# Side-chain choices in a nanobody against an archaeal protein

The target was an archaeal polymerase/histidinol phosphatase N-terminal domain-containing protein.

Target sequence: MRIDLHMHTLQSDGELLPIELARRAAVMRHEAIAVTDHADASNVERIIRETKRDVPYAKEWGLDMLVGVELTHVPASRLDDMVARSKKAGAEIIVVHGETISEPVERGTNRAAVNNPDVDILAHPGFITMEDAQAAADNGVVLEITSRPSHCLTNGHVVRMARKVDARMVVNSDTHSPHDIISEERAILVAMGAGLTQDEAEICVYRTPKEIIRRVREG

Starting nanobody, numbered sequentially rather than by an antibody scheme: QVQLQESGGGLVQPGGSLRLSCAASGRTFGITTMSWFRQAPGKEREFVATAPGIDGRLFYADSVQGRFTVSRDNAKNTVYLQMNSLKPEDTAVYYCAILIKLGKNRYEIYWGQGTQVTVSS

Backbone model:
């Protein structure tokens, strides 16, 4: 069953209520999702608090809904503070919006994220350097391979950097609309299209997201 | 719709040079990035270079750094790839790719048909 750890709702710029997203994911045979709406200093506590209200409702369909954030366009110098603030507010999973070629993300954001071991996933990190991929591996930050068209052009680069340093990777959808939700089979194809072998793709789609959930739930 | 026309490929000796062009026409409003990819026989399509995006940065694959130069002529909606010091391993079909923003959360990627570059003695 599918695990997708990067999804948006009406709590930020997605098109669905958290419970609508949960319903569609359950119908598409997801076992877990993370709601990781865009967060900055203006909204981080609100989105975590409000999203948590739907966790017991999603459970009625056997769906494990994790509450997280995607820290988005936070100045690199302030990222550690925002990570700490998010954890204090109850975020289970911390995604950082990486240096995608499609948006003016501040240079240095990838580096700040991968040097913070409390970051779980660095999303769509664009042309991440080998040095920053190495720091991701050293600190247990997982690098994202994305199905989202605005960010997926650099997937192959992310794979090549991660492979050189044995950094872990995960496949996420970055869902904003209902049509962005991907099946388990589609996730495997995304990983293989980025240059992973079948075995590597299965790790990124099945094993690594389970490891992320286990880690965030232990603490 | 947008149409992409690549040109400039061909046969060249090792150490030689070629200049590729990709001209965008039709609905060009919303183009955010213009990039070059390549695909060698039996290999995956790989990134080569991206013309300056929103933050003005140029990106090159490690394998072409220092040998290839990307540039853009905004008046012609054209991106160029100047390829110098060509090696046999640069042999591939070269593709232009553009990313177009169609709405707040909607982007689409458009690919050209490709132009063959062959480097052999």

All structures here were modeled, and the effects on binding are predictions that have not been tested by experiment.

## CDR2 and CDR3 against the target loops

With F59Y/N105G, predicted binding weakened sharply relative to the starting design, which remained the baseline. Binder Phe59 in CDR2 had rested against target Ile101 and Phe127, while binder Asn105 in CDR3 had hydrogen-bonded to the backbone of target Asp13 and touched His176. The variant could not be placed reliably on the target. A hydroxyl added to a nonpolar contact or the loss of the Asn side chain could have been responsible, but the two effects could not be separated.

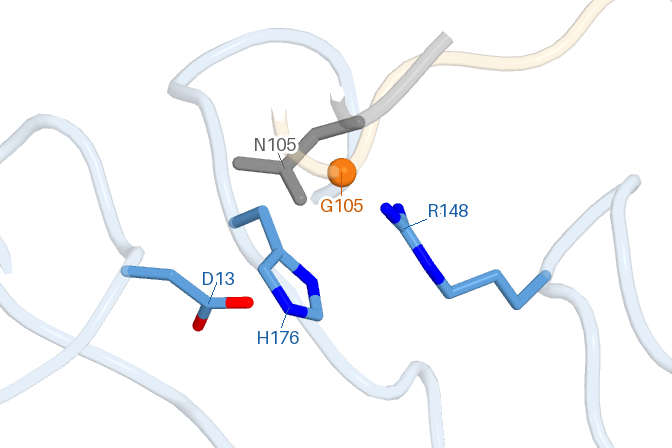
N105G is shown near target Asp13, Arg148 and His176, with the old side chain gray, the new one orange and target residues blue. These views use one predicted model apiece and draw its polar contacts as dashes; the text goes by what most predictions agree on, which may be fewer bonds.

The mutation P52I seemed to help modeled binding. Binder Pro52 in CDR2 had made no consistent contact, whereas Ile52 reached target Ile101. The branched hydrocarbon probably covered nonpolar surface that the compact proline ring had left open. This variant became the baseline.

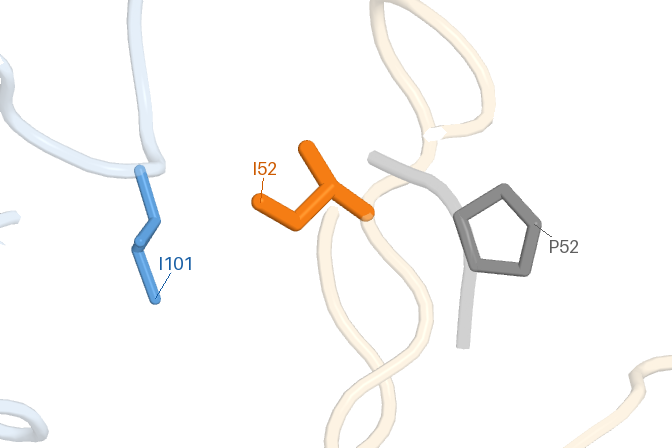
P52I is shown beside target Ile101, with the old binder laid onto the new pose.

The predicted binding outcome for I54F, compared with that baseline, was a gain. Binder Ile54 had touched target Glu103 and Pro104, and Phe54 extended the contact to Ser102. A broad aromatic ring plausibly fitted this loop better, since such rings often sit well against proline.

Nearby, binder Thr33 gained a hydrogen bond to the backbone of target Ile101. Target Arg107 also acquired a salt bridge with binder Asp55 and a packing contact with binder Arg57. I54F was carried forward.

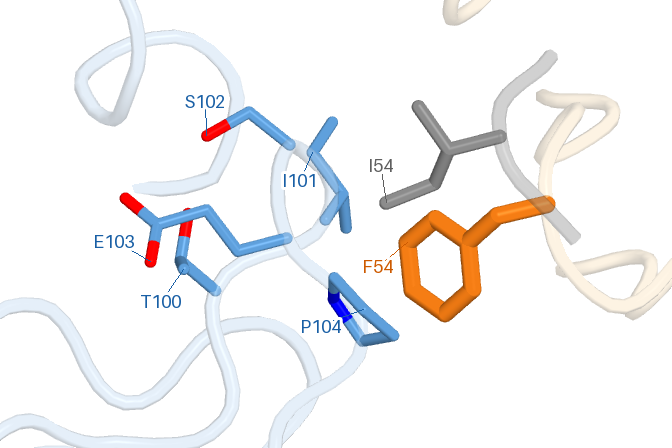
I54F is shown along the target stretch from Thr100 to Pro104.

For Y107L, the computed binding call was a large loss. Binder Tyr107 in CDR3 had lain against target Ser102 and Ser150, and with leucine there was no dependable model of the complex. The shorter aliphatic side chain may have been unable to replace the flat ring between these two loops. The baseline kept Tyr107.

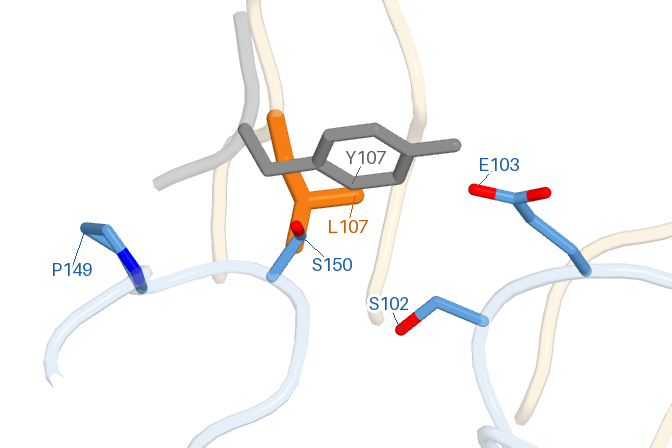
Y107L is shown with target Ser102, Glu103, Pro149 and Ser150.

## Around the target loop from Ile101 to Pro104

With T33V/G53V, predicted binding improved greatly. In CDR1, binder Val33 kept the contact that Thr33 had made with target Ile101 but gave up the hydrogen bond to its backbone. Binder position 53 had no consistent partner as either glycine or valine. Two salt bridges also disappeared, from binder Asp55 to target Arg107 and from binder Asp62 to target Lys164.

Replacing the threonine hydroxyl with a methyl may have suited the nonpolar Ile101, and Val53 may have stiffened CDR2, but neither mutation was tried alone. The pair entered the baseline, showing that a design could improve while losing polar contacts.

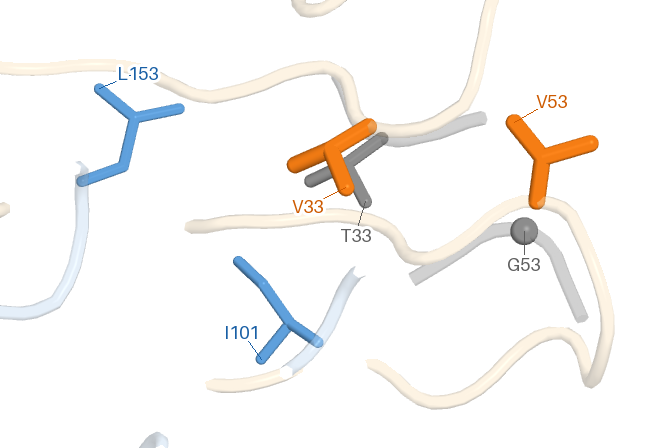
T33V/G53V is shown with target Ile101 and Leu153.

The reversion F54I seemed to hurt modeled binding. Binder Phe54 had covered target Ser102, Glu103 and Pro104, whereas Ile54 only grazed Ser102. This agreed with the earlier swap in the other direction and supported the value of a broad ring here. Phe54 stayed.

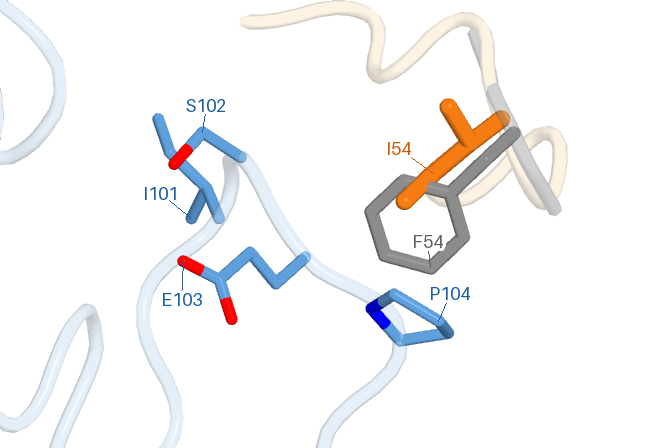
F54I is shown beside target Ile101, Ser102, Glu103 and Pro104.

Relative to the baseline, the predicted outcome for V33N was a loss in binding. Both binder side chains touched target Ile101, so the contacts alone did not explain the difference. A polar amide was probably a poorer neighbor for that hydrocarbon, because it would shed water without gaining a hydrogen bond to the target. Val33 was retained.

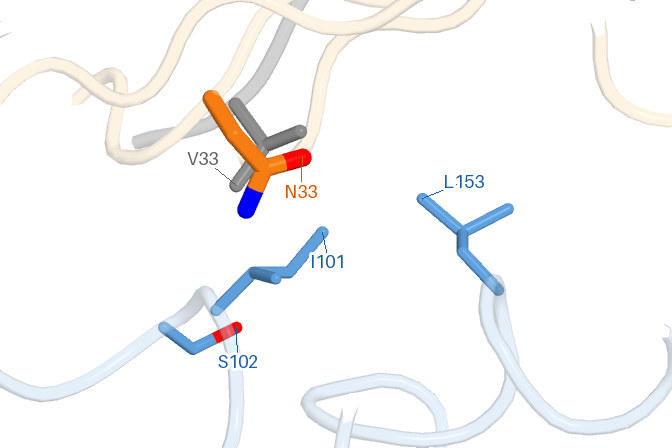
V33N is shown with target Ile101, Ser102 and Leu153.

## The surfaces at target Ile101, Arg107 and Phe127

The computed binding call for I52L/L99Y was a large loss. Binder Ile52 had contacted target Ile101, and binder Leu99 in CDR3 had contacted target Ser150. The variant had no trustworthy bound arrangement and was dropped. Altered branching at position 52 or extra bulk at position 99 could have spoiled the fit.

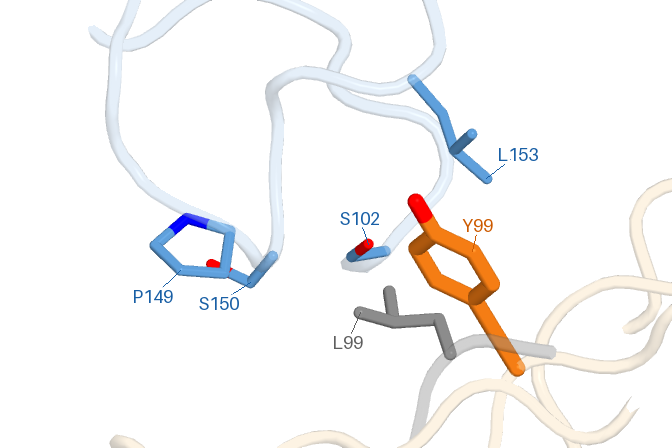
L99Y is shown among target Ser102, Pro149, Ser150 and Leu153.

With S35G/R57Y, predicted binding weakened markedly. Binder Ser35 had brushed target Leu153, and Gly35 made no stable contact. Binder Tyr57 lay against target Arg107 as Arg57 had, but without bringing two positive charges together. Relieving that apparent repulsion was not enough: glycine may have loosened the nanobody's structure, or arginine may have contributed something tyrosine could not. Neither mutation was kept.

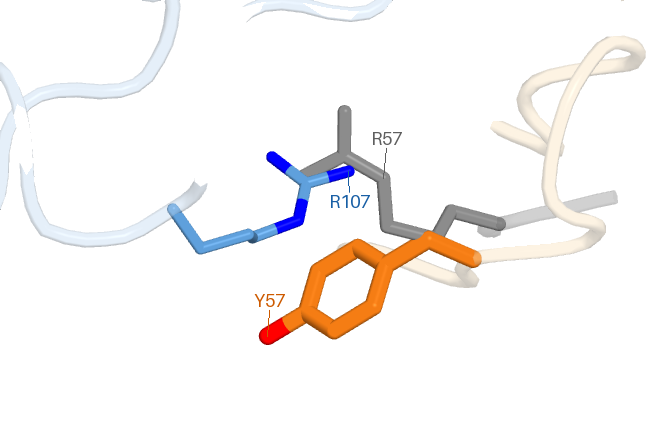
R57Y is shown next to target Arg107.

T50W seemed to hurt modeled binding severely. Binder Thr50 in CDR2 had sat against target Phe127, and the tryptophan variant could not be positioned with confidence. Although two aromatic rings can pair well, the bulky indole probably lacked room where threonine already reached the target. The baseline was unchanged.

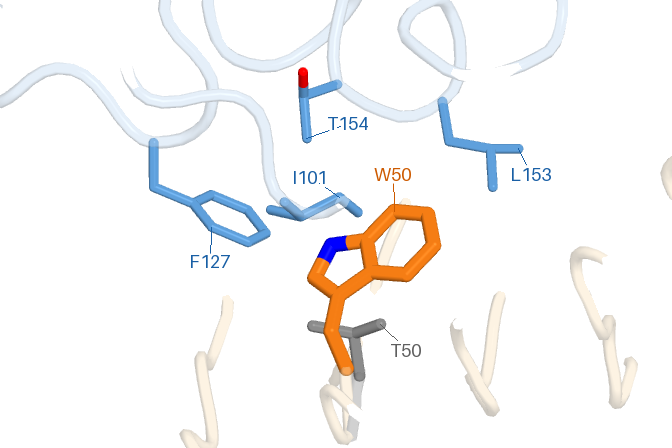
T50W is shown with target Ile101, Phe127, Leu153 and Thr154.

## CDR3 around target Ser150 and Asp13

The predicted binding outcome for L99Q, set against the baseline, was a large loss. Binder Gln99 preserved the contact with target Ser150 and added a hydrogen bond to target Ser102. The new bond may not have repaid the cost of taking an amide out of water and into a site that suited leucine. Leu99 stayed.

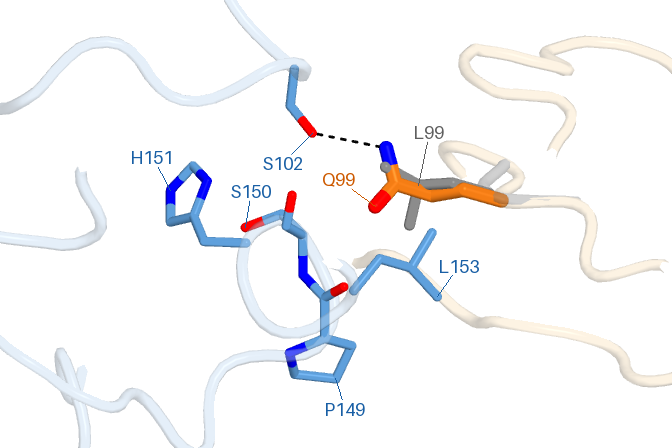
L99Q is shown with target Ser102, Pro149, Ser150, His151 and Leu153.

For Y107V, the modeled binding call was a large loss. Binder Tyr107 had touched target Ser150 in this baseline, while Val107 touched both Pro149 and Ser150, and binder Lys104 gained a contact with target Asp13. The added contacts did not explain the result. Together with Y107L, it suggested that smaller aliphatic residues were poor substitutes for the tyrosine, which was retained.

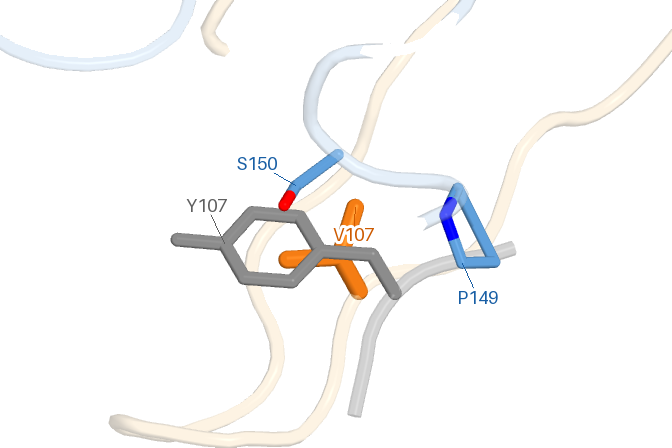
Y107V is shown beside target Pro149 and Ser150.

With L99V/N105K, predicted binding weakened greatly. Binder Val99 only skimmed target Ser102, Ser150 and Leu153, where Leu99 had made a firm contact with Ser150. Binder Lys105 kept the hydrogen bond to the target Asp13 backbone and the contact with His176. It also leaned on Asp13 and formed a backbone hydrogen bond to target Arg148.

Looser packing at position 99 was a plausible cause, although a penalty from the lysine could not be excluded. The pair was discarded.

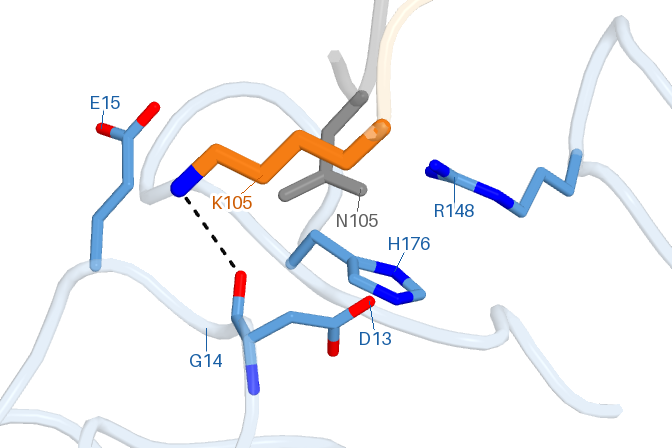
N105K is shown near target Asp13, Gly14, Glu15, Arg148 and His176.

F54I/Y107W seemed to hurt computed binding. Binder Ile54 kept only target Pro104 from the stretch that Phe54 had covered, while binder Trp107 reached target Ser102 and Pro149 as well as Ser150. The loss resembled that from F54I alone, so tryptophan may have been tolerated better than leucine or valine at position 107. It was never tested by itself, and the baseline stood.

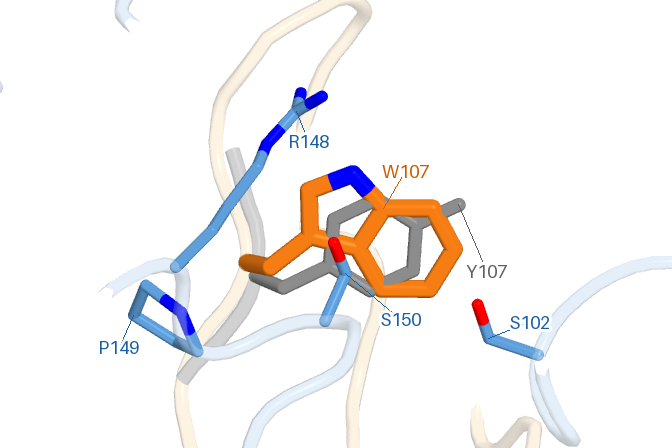
Y107W is shown with target Ser102, Arg148, Pro149 and Ser150.

## CDR1 and CDR2 along target Ile101 to Arg107

Compared with the baseline, the predicted binding outcome for V33M was a large loss. Binder Met33 still touched target Ile101, but the surrounding contacts shifted. Binder Arg57 left target Arg107 and hydrogen-bonded to the backbones of target Ile101 and Glu103. Binder Phe59 picked up target Ile101, and binder Thr50 lost target Phe127.

The longer side chain may have disturbed a close fit, suggesting that size mattered here along with nonpolar character. Val33 remained.

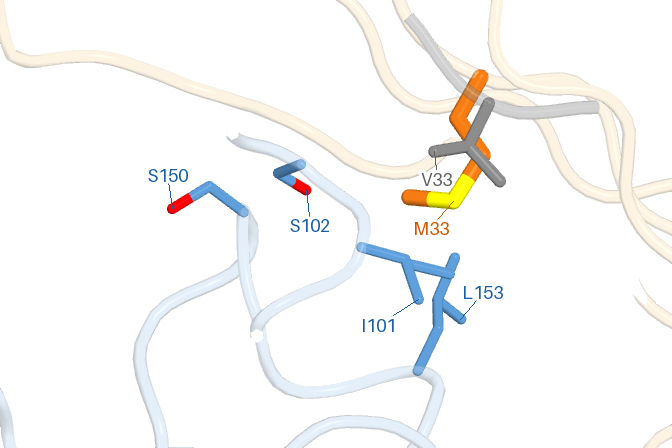
V33M is shown among target Ile101, Ser102, Ser150 and Leu153.

The computed binding call for D55Y/R57K was a large loss. Binder Asp55 had made only glancing contact with target Arg107, and Tyr55 settled against target Pro104 instead. Binder Lys57 had no persistent partner, whereas Arg57 had lain against Arg107. Flat arginine groups can stack despite their shared charge, which lysine might not have reproduced, but removing the nearby negative charge of Asp55 could also have mattered. This pair was not adopted.

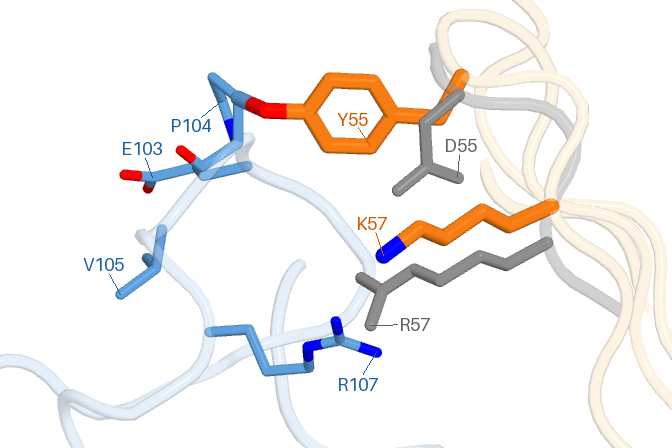
D55Y/R57K is shown with target Glu103, Pro104, Val105 and Arg107.

## The interface as a whole

The best design carried T33V/P52I/G53V/I54F. It was predicted to bind far better than the starting nanobody, and its interface was modeled with confidence.

Final sequence: QVQLQESGGGLVQPGGSLRLSCAASGRTFGITVMSWFRQAPGKEREFVATAIVFDGRLFYADSVQGRFTVSRDNAKNTVYLQMNSLKPEDTAVYYCAILIKLGKNRYEIYWGQGTQVTVSS

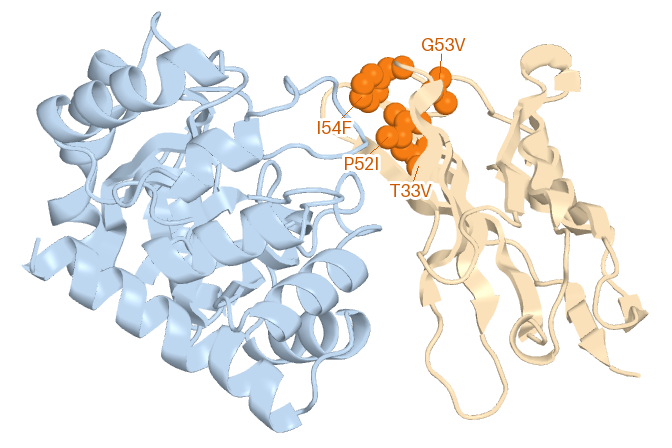
The final complex is shown with the target pale blue, the binder pale orange and the side chains of T33V/P52I/G53V/I54F as orange spheres.

The predictions favored closely fitted, mostly nonpolar side chains against the target's loops. Target Ile101 was best served by branched hydrocarbons at binder positions 33 and 52, and the stretch from Ser102 to Pro104 by an aromatic ring at binder position 54. Val53 accompanied Val33, though its own contribution remained unknown. In CDR3, the models preferred Leu99 and the aromatic Tyr107 against target Ser150.

Binder Phe47, the small Thr50 and Phe59 met target Phe127, while binder Phe37, Ile109 and Trp111 met target Leu153. Of these, only positions 50 and 59 were varied. Binder Asn105 at target Asp13 and His176, and binder Arg57 at target Arg107, appeared worth keeping, although they were changed only alongside other residues.

The predictions disfavored amides at binder positions 33 and 99, extra length or bulk at 33 and 50, and aliphatic replacements for the rings at 54 and 107. Overall, they favored matching side-chain size and polarity to each site over simply adding hydrogen bonds or contacts.